The surface this antibody Fv covers on a hemerythrin domain-containing protein from Kineosporiaceae is mostly helical. It is rich in acidic side chains, histidines and arginines, with a few leucines among them and a loop near the amino terminus alongside.

Target sequence: MTNPRGDGLRSVAEQSEEERGGPGSILSRQSRDHADLDALMRAHDAETDPDARGRVLAELAERALRHAFAEETVLFPAYRTHLPEHGEELTRHIEGDHQQVNELLEQLQDADPRSAGYDELVHRAFEVIRHDAHDEEDDLLPRLQRAASAEELRAIGAAW

Starting antibody: VH: QVQLVQSGAEVKKPGSSVKVSCRASGGDSIFSAYSWVRQAPGQGLEWMGGIRLLSETTHYAQKFQGRVTITADASTSTAYMELSSLRSEDTAVYYCARSERGSSPDSPGSYRAFAYWGQGTLVTVSS VL: AIRMTQSPSSVSASVGDRVTITCRASQSIYLYFAWYQQKPGKAPKLLIYSASRLLSGVPSRFSGSGSGTDFTLTISSLQPEDFATYYCQQSYSRVWTFGPGTKVDIK

The two are predicted to dock like this:
């Protein structure tokens, strides 16, 4: 009897931690990071005090930019290694999304939370961050999961 | 400009199967996703399932689980939907719809919306 | 699966009227929400994505608002070509769901 593991046919969000390859797997590490980012976005939206909203945004921005950097340094090599036919196209696409997030968050870090247009910029940034996370969990990471062994997924996760 | 062209109308007997095709005239990318949506006469839209080309995964509405199979052929840029064990209540127009993950936050594909629809295929199930 | 409801199920209106249609999701779907228009015998047509963004070519009399669970489509001044059925749709989960539709008829 084989232990259950993910076959890359389901979203990471629908998999158990064991199916993702265990708590040290890149799939599990990504899922946790994405949940943390979403929680910060919800906390920002629930906050009514402009100064408190700015503090939550600052924490969110730091985490999002660090997450994107780690993706570019850890996941991009993994996509190129395990998905050689698609790796260049995937990494170029993700890099474009990261550039958008970076530009939006830089504008927001300089913006007054009370200013006109602040909420629209926040809304836009959150949309892009949520897209990136959901597409990774629904499509990119399952595709990686089909191309890599559970041991390889844990090695990628250790470098995260 | 993407256009989706579906196969022609079909008349089927109860208990048989139907396979409807949907060809994308501009070609596919790995970022494309297709859905199949049906509409019985006088009724609303009913999502049946879809396929995401990047992950090569399929998803089905619970109602159709076990009877519907959705596939895609990259060499022909064609998606397929096969519905088995047909009943009279399966008489409907079957639409394919396509979304495409874009790199622009202003595109409908970035929000998983379906900007492209086929013309629909009438499937009539009668004894 | 995420349930989508719409209100009203139908409305009779005259050219020039303001029409408002609401849609509610059974859980937060953030901005993964779209409005479609369908005329008899034709495929649905995307009008609005991301709750409030008009697809290129859609007239400015259409507007969408909302986030989370409650969403609204407004037609500010109804035109003859707007008599159709309108469907909302969530795209947050991998099992997508349409609302039951709102038919806008000539009064």
């Amino acid at each position: 009897m084989t232990n259950p593991r993910g076959d890359g046919l389901r979203s990471v969000a629908e998999q158990s931690e064991e199916e993702r390859g265990g708590p040290g797997s890149i799939l599990s590490r990504q899922s946790r990071d994405h949940a943390d980012l979403d929680a910060l976005m919800r906390a920002h939206d629930a906050e009514t005090d402009p100064d408190a909203r700015g503090r939550v945004l600052a924490e969110l921005a730091e985490r999002a930019l660090r997450h994107a950097f780690a993706e570019e340094t850890v996941l991009f090599p993994a996509y190129r290694t395990h998905l050689p036919e698609h790796g260049e196209e995937l990494t170029r696409h993700i890099e474009g999304d990261h550039q958008q997030v970076n530009e939006l968050l830089e504008q927001l870090q300089d913006a007054d939370p009370r200013s006109a247009g602040y909420d629209e910029l926040v809304h836009r940034a959150f949309e892009v961050i949520r897209h990136d996370a959901h597409d990774e969990e629904d499509d990119l990471l399952p595709r990686l999961q089909r191309a890599a062994s559970a041991e390889e997924l844990r090695a990628i996760g250790a470098a995260w | 400009q993407v256009q989706l062209v579906q196969s022609g109308a079909e008349v089927k007997k109860p208990g048989s199967s139907v396979k409807v095709s949907c060809r994308a005239s501009g070609g596919d990318s790995i970022f494309s996703a297709y859905s199949w949506v049906r509409q019985a006469p006088g009724q609303g839209l009913e999502w049946m399932g879809g396929i995401r080309l990047l992950s090569e995964t399929t998803h089905y509405a619970q109602k159709f689980q076990g009877r519907v199979t959705i596939t895609a052929d990259a060499s022909t840029s064609t998606a397929y939907m096969e519905l088995s064990s047909l009943r009279s209540e399966d008489t409907a127009v079957y639409y394919c719809a396509r979304s495409e993950r874009g790199s622009s936050p202003d595109s409908p594909g970035s929000y998983r919306a379906f900007a492209y629809w086929g013309q629909g295929t009438l499937v009539t199930v009668s004894s | 699966a995420i349930r989508m409801t719409q209100s009203p199920s139908s409305v009779s209106a005259s050219v020039g009227d303001r029409v408002t249609i609401t849609c509610r999701a059974s859980q937060s779907i953030y901005l993964y929400f779209a409005w479609y228009q369908q005329k008899p015998g034709k495929a649905p047509k995307l009008l609005i994505y991301s709750a409030s963004r008009l697809l290129s070519g859609v007239p400015s009399r259409f507007s969408g608002s909302g986030s989370g669970t409650d969403f609204t489509l407004t037609i500010s001044s109804l035109q003859p070509e707007d008599f159709a059925t309108y469907y909302c749709q969530q795209s947050y989960s991998r099992v997508w769901t349409f609302g039951p539709g709102t038919k806008v008829d000539i009064k």

Every structure and every effect on binding described here is predicted by computation, not measured. Antibody residues are marked heavy or light and numbered sequentially along each chain; unmarked residues belong to the target. Each variant is built on and compared with the current lead, initially the starting antibody.

The first variant has valine in place of heavy Ile30, lysine in place of heavy Ser104 and isoleucine in place of light Leu31. Heavy Ile30, in CDR-H1, rests against His86, Glu89 and Leu90, the serine has no steady partner, and light Leu31 meets Glu127. The result is a large predicted loss. Valine reaches only His86, lysine finds no partner, and the new isoleucine moves to Arg124. Valine may be too short for its patch, though any of the mutations could be responsible.

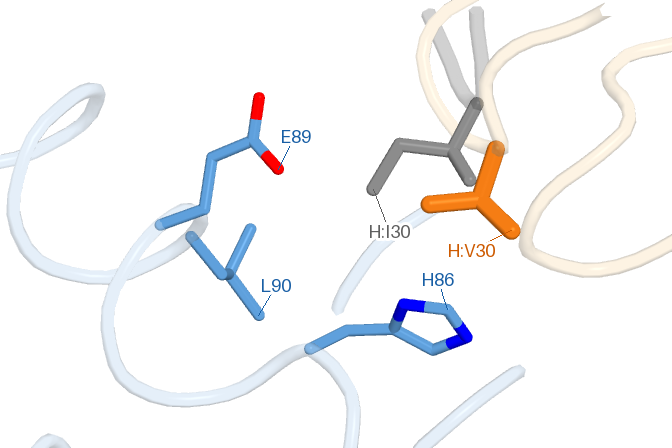
Valine (orange) in place of heavy Ile30 (gray), with the target's His86, Glu89 and Leu90 in blue. Each close-up shows one of several predicted models, with close polar atoms joined by dashes; the text follows the consensus of the predictions, so the two can differ.

Next come phenylalanine in place of light Leu31, arginine in place of light Tyr32 and methionine in place of light Tyr92. The leucine touches Glu127, both tyrosines lie against His134, and light Tyr32 hydrogen-bonds to the His131 backbone. A large predicted loss follows. The antibody cannot be placed reliably, so no contacts are available to explain it.

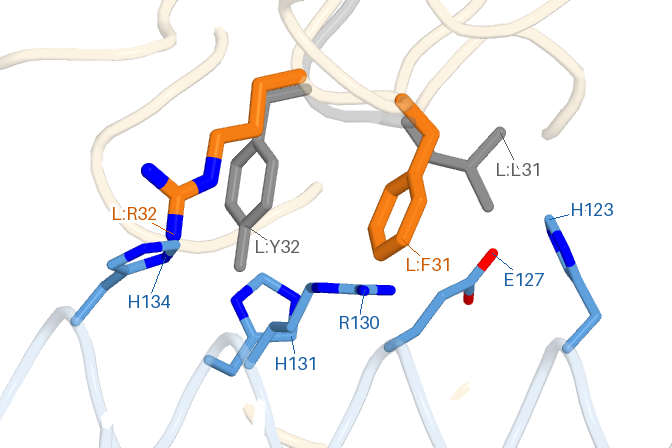
Arginine in place of light Tyr32 and phenylalanine in place of light Leu31, overlaid on the earlier pose near Glu127, His131 and His134.

Another variant puts tyrosine in place of heavy Ile30, aspartate in place of heavy Glu56 and asparagine in place of heavy Arg112. The isoleucine covers the Leu90 patch, the glutamate pairs with Arg146, and the arginine pairs with Asp135 and Asp138. Predicted binding is about the same. The pose shifts and tyrosine keeps the isoleucine's partners, while the other positions lose their salt bridges, which suggests those bridges are dispensable.

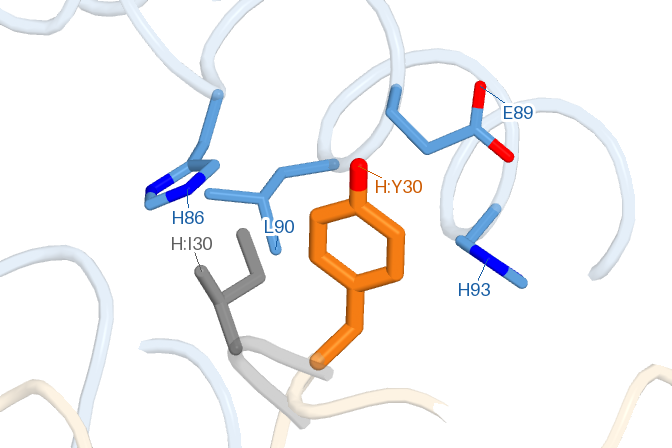
Tyrosine in place of heavy Ile30, with His86, Glu89, Leu90 and His93.

Proline in place of heavy Leu54 is paired with glycine in place of light Arg53. The leucine, in CDR-H2, contacts Leu90, Asp139 and Leu140; the arginine, in CDR-L2, bridges to Glu127 but sits near the like charge of Arg124. The predicted loss is large, and no dependable pose emerges. Proline restricts a backbone and glycine loosens it, so either might disturb its loop.

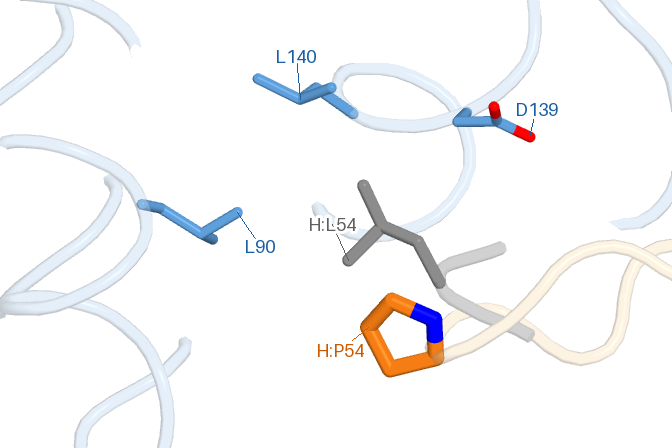
Proline in place of heavy Leu54, overlaid on the earlier pose near Leu90, Asp139 and Leu140.

Valine in place of heavy Thr57 alters a CDR-H2 residue that touches Leu9. This brings a predicted gain, and the variant becomes the current lead. Valine lies against Leu9, Arg10 and Pro142, and trading a hydroxyl for a methyl probably suits the nonpolar leucine and proline. Nearby, heavy Arg52 adds contacts with His134, Asp135 and Asp138, while heavy Glu56 lets go of Arg146.

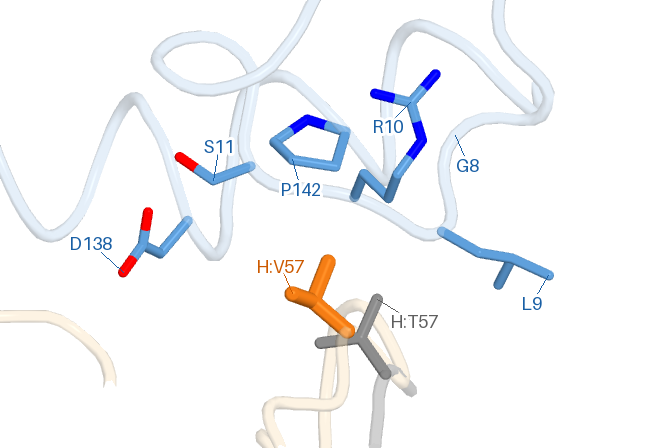
Valine in place of heavy Thr57, with Leu9, Arg10 and Pro142.

The next variant carries tryptophan in place of heavy Phe31 and lysine in place of light Arg94. The phenylalanine sits on Leu90 and His93. The arginine, in CDR-L3, hydrogen-bonds to Ser11, touches His134 and bridges to Glu137 and Asp138. Together the mutations cause a large predicted loss and leave the pose uncertain. Tryptophan may be too bulky, or lysine may fail to reproduce arginine's broad hydrogen bonding.

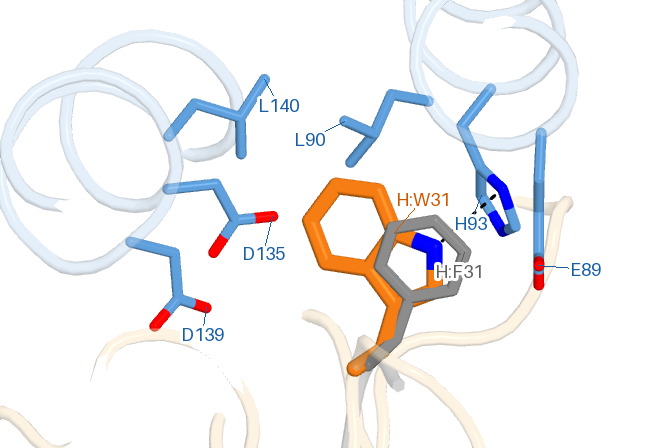
Tryptophan in place of heavy Phe31, with Glu89, Leu90 and His93.

Tyrosine in place of heavy Phe31 changes the same ring on Leu90 and His93, now with alanine in place of heavy Gly102, which grazes His93. Again there is a large predicted loss. Tyrosine contacts Glu89 and Leu90 but leaves His93, and alanine has no steady partner. The site may fit phenylalanine closely, although the added methyl in CDR-H3 could also be costly.

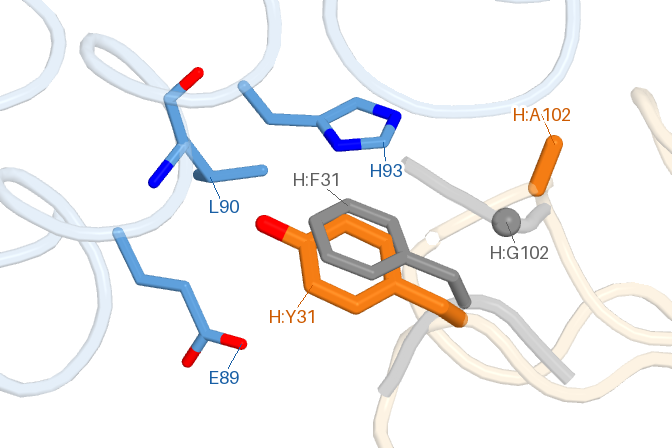
Tyrosine in place of heavy Phe31 and alanine in place of heavy Gly102, with Glu89, Leu90 and His93.

A further variant combines tyrosine in place of heavy Arg52, alanine in place of heavy Pro108 and isoleucine in place of light Tyr32. The arginine hydrogen-bonds to His134 and bridges to Asp135, Asp138 and Asp139; the proline makes no lasting contact, and light Tyr32 touches Arg130 and His131. With a predicted gain, all three mutations pass into the current lead. The new tyrosine lies on Asp138 and Asp139, hydrogen-bonding to the former, while alanine stays free and isoleucine keeps His131. Heavy Arg101 now pairs with Asp139 and heavy Arg112 with Asp138, perhaps making up for the removed charge. No single mutation can be credited.

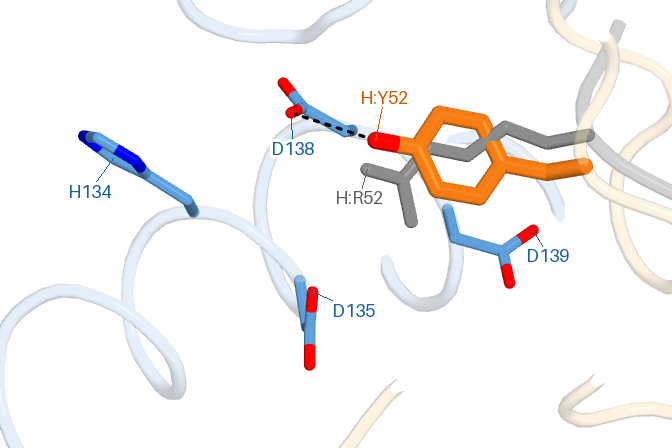
Tyrosine in place of heavy Arg52, with His134, Asp135, Asp138 and Asp139.

Threonine in place of light Tyr92 removes a CDR-L3 ring that leans on His134. The prediction hardly moves. Threonine makes no steady contact, but light Leu31 picks up Arg130 and His134, which may compensate. The tyrosine stays.

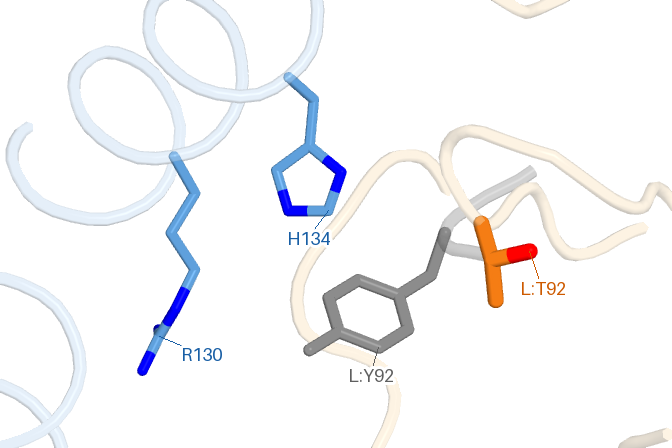
Threonine in place of light Tyr92, with Arg130 and His134.

Tyrosine in place of light Arg53 takes away a positive charge close to Arg124. Neither gain nor loss is predicted, and the arginine is kept. Tyrosine rests against Arg124 and hydrogen-bonds to it, so the contacts look better than the outcome. Water may already screen the repulsion between the arginines.

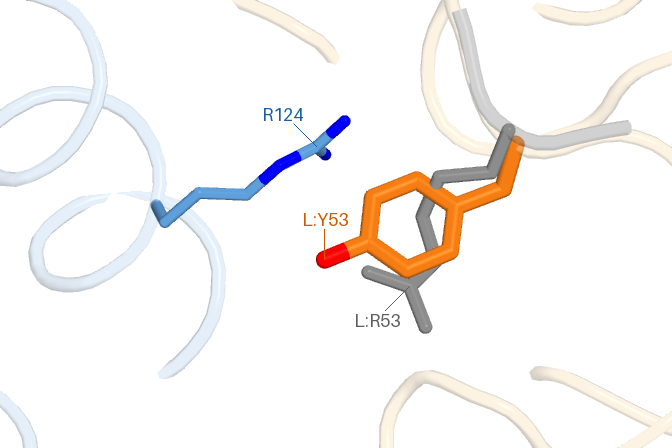
Tyrosine in place of light Arg53, with Arg124.

Threonine in place of heavy Asp28 comes with serine in place of heavy Gly102 and aspartate in place of heavy Ser104. Heavy Asp28 has no steady partner, the glycine brushes His93, Asp97 and Asp135, and heavy Ser104 just reaches Gln100. Predicted binding stays level, and the current lead stands. Of the new residues only serine even grazes the target, at His93, so these side chains probably contribute little directly.

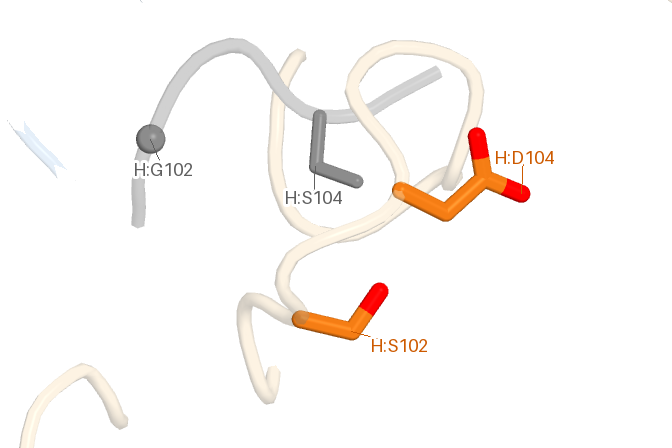
Serine in place of heavy Gly102 and aspartate in place of heavy Ser104, with the earlier antibody overlaid on the new pose.

Phenylalanine in place of heavy Leu54 is joined by aspartate in place of heavy Ser103. The leucine now touches His86, Asp139 and Arg143, and the serine, in CDR-H3, hydrogen-bonds to Asp97 and Gln100. Little change is predicted, and neither is retained. The ring adds Leu90 and Leu140 to the leucine's partners, whereas aspartate loses the serine's bonds. The effects may cancel.

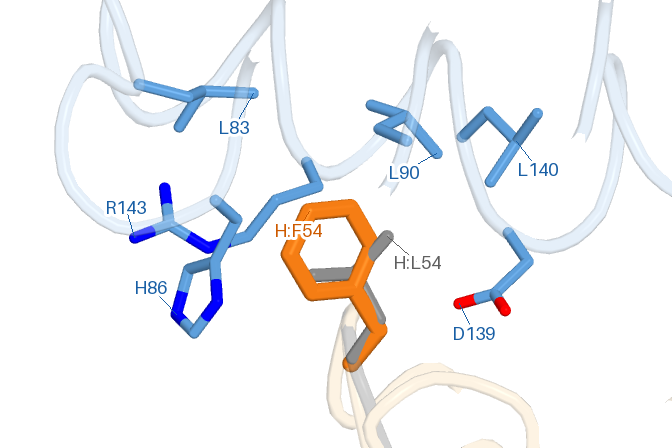
Phenylalanine in place of heavy Leu54, with His86, Leu90, Asp139, Leu140 and Arg143.

Another pairing sets tyrosine in place of heavy Ser55 and arginine in place of heavy Ser103. The first serine hydrogen-bonds to Asp139 and, through its backbone, to Arg146; the second bonds to Asp97 and Gln100. This variant suffers a large predicted loss and has no trustworthy pose. A plausible cause is that one or both of these close polar sites cannot accommodate a big side chain.

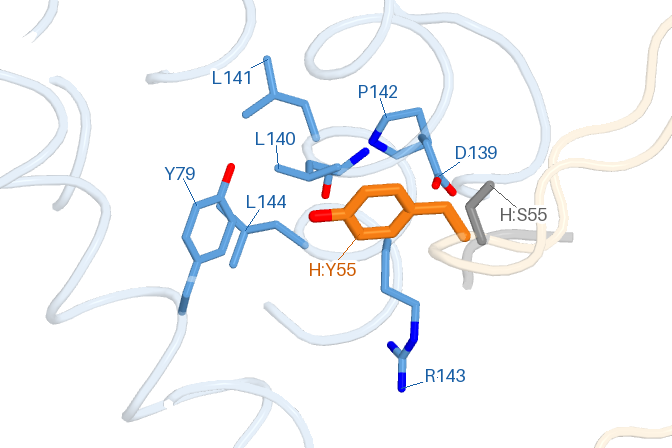
Tyrosine in place of heavy Ser55, overlaid on the earlier pose near Asp139, Pro142 and Arg143.

Glutamate in place of heavy Arg112 reverses a CDR-H3 charge paired with Asp138, while methionine in place of light Ile32 changes a CDR-L1 residue touching His131. The outcome is a predicted gain, and both enter the current lead. Glutamate lies against His131, methionine reaches Glu127 and Arg130, and heavy Ser55 gains a hydrogen bond to the Asp138 backbone. Charge pairing does not explain the result, since glutamate sits near the like charge of Asp135. Better packing may outweigh that cost, but the mutations' shares are unknown.

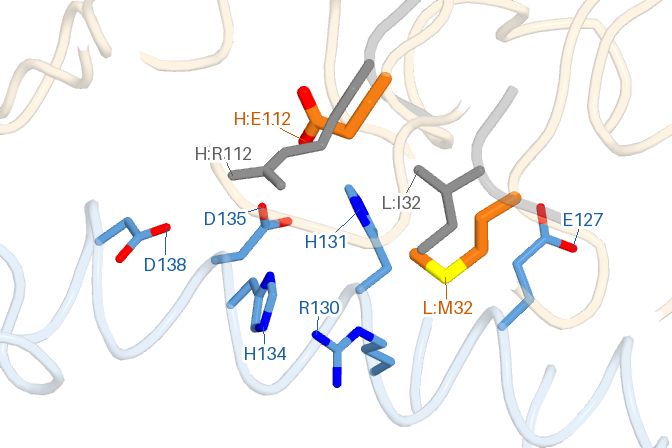
Glutamate in place of heavy Arg112 and methionine in place of light Ile32, with Glu127, Arg130, His131 and Asp135.

CDR-H2 then receives threonine in place of heavy Tyr52, tyrosine in place of heavy Leu54 and tyrosine in place of heavy Thr58. Heavy Tyr52 covers Asp138 and Asp139, the leucine meets Leu90, Asp139 and Arg143, and heavy Thr58 skims Leu9. The prediction is essentially unchanged, so the current lead remains. The first two positions nearly lose touch with the target, but heavy Tyr58 lies along Gly8, Leu9 and Arg10, with a backbone hydrogen bond to Leu9. Contact gained on the loop seems to offset contact lost on the helices.

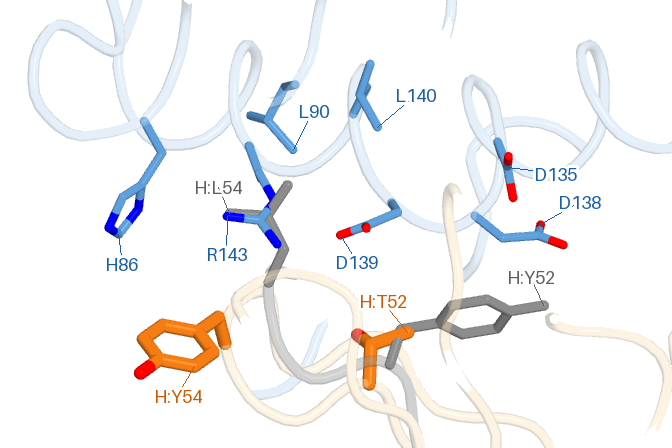
Tyrosine in place of heavy Leu54 and threonine in place of heavy Tyr52, with His86, Asp138, Asp139 and Arg143.

Tryptophan in place of light Tyr92 enlarges a residue that now rests on Arg130 and hydrogen-bonds to it through the backbone. A predicted loss results. Tryptophan still touches Arg130, but the hydrogen bond disappears and light Leu31 parts from Glu120. Since threonine is tolerated here in an earlier lead, excess bulk is a likelier cause than a strict need for tyrosine.

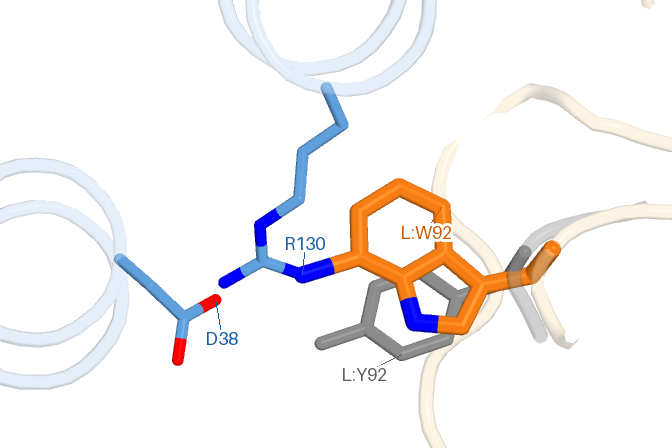
Tryptophan in place of light Tyr92, with Asp38 and Arg130.

Phenylalanine in place of heavy Ile30 puts a ring where isoleucine meets His86 and Leu90. Predicted binding holds steady, and isoleucine stays. The ring adds Glu89, but heavy Phe31 gives up that residue and heavy Leu54 leaves Leu90 and Asp139, so packing appears merely to be redistributed.

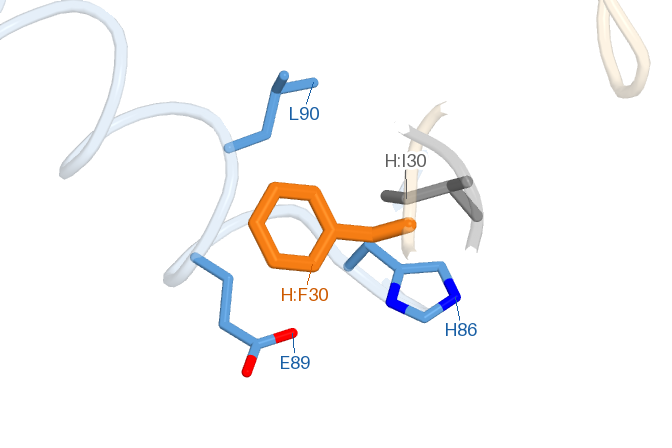
Phenylalanine in place of heavy Ile30, with His86, Glu89 and Leu90.

The best design overall carries heavy Tyr52, heavy Val57, heavy Ala108, heavy Glu112 and light Met32. It shows a large predicted gain over the starting antibody, and its interface is modelled with confidence.

Final antibody: VH: QVQLVQSGAEVKKPGSSVKVSCRASGGDSIFSAYSWVRQAPGQGLEWMGGIYLLSEVTHYAQKFQGRVTITADASTSTAYMELSSLRSEDTAVYYCARSERGSSPDSAGSYEAFAYWGQGTLVTVSS VL: AIRMTQSPSSVSASVGDRVTITCRASQSIYLMFAWYQQKPGKAPKLLIYSASRLLSGVPSRFSGSGSGTDFTLTISSLQPEDFATYYCQQSYSRVWTFGPGTKVDIK

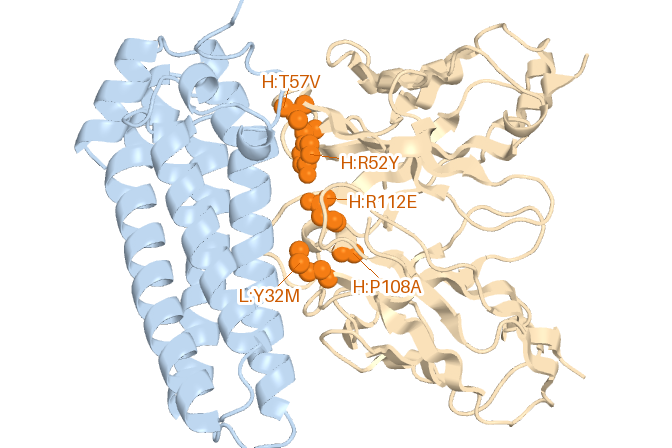
The final complex, with the target pale blue, the antibody pale orange and the side chains that differ from the start as orange spheres.

The predictions favor a binder that combines nonpolar packing with well-placed polar groups around the target's acids. The clearest preference, shown by a lone mutation, is for a small nonpolar side chain, heavy Val57, against Leu9 and Pro142. The Leu90 patch is covered by heavy Phe31 together with heavy Ile30 and heavy Leu54, and the latter two also accept aromatic rings. Around Asp135 to Asp139, heavy Tyr52 supplies a ring, heavy Ser55 and heavy His59 supply hydrogen bonds, and heavy Arg101 and light Arg94 supply positive charge. Along Glu120 to Arg130, the favored design lays the uncharged side chains of light Tyr30, light Leu31 and light Met32.

More salt bridges are not necessarily better, since predicted gains accompany the removal of both heavy Arg52 and heavy Arg112. The predictions disfavor tryptophan in place of light Tyr92. Less certainly, because these mutations come with others, they argue against shortening heavy Ile30, enlarging heavy Phe31 or heavy Ser55, putting proline in place of heavy Leu54, and replacing light Leu31 or light Arg94.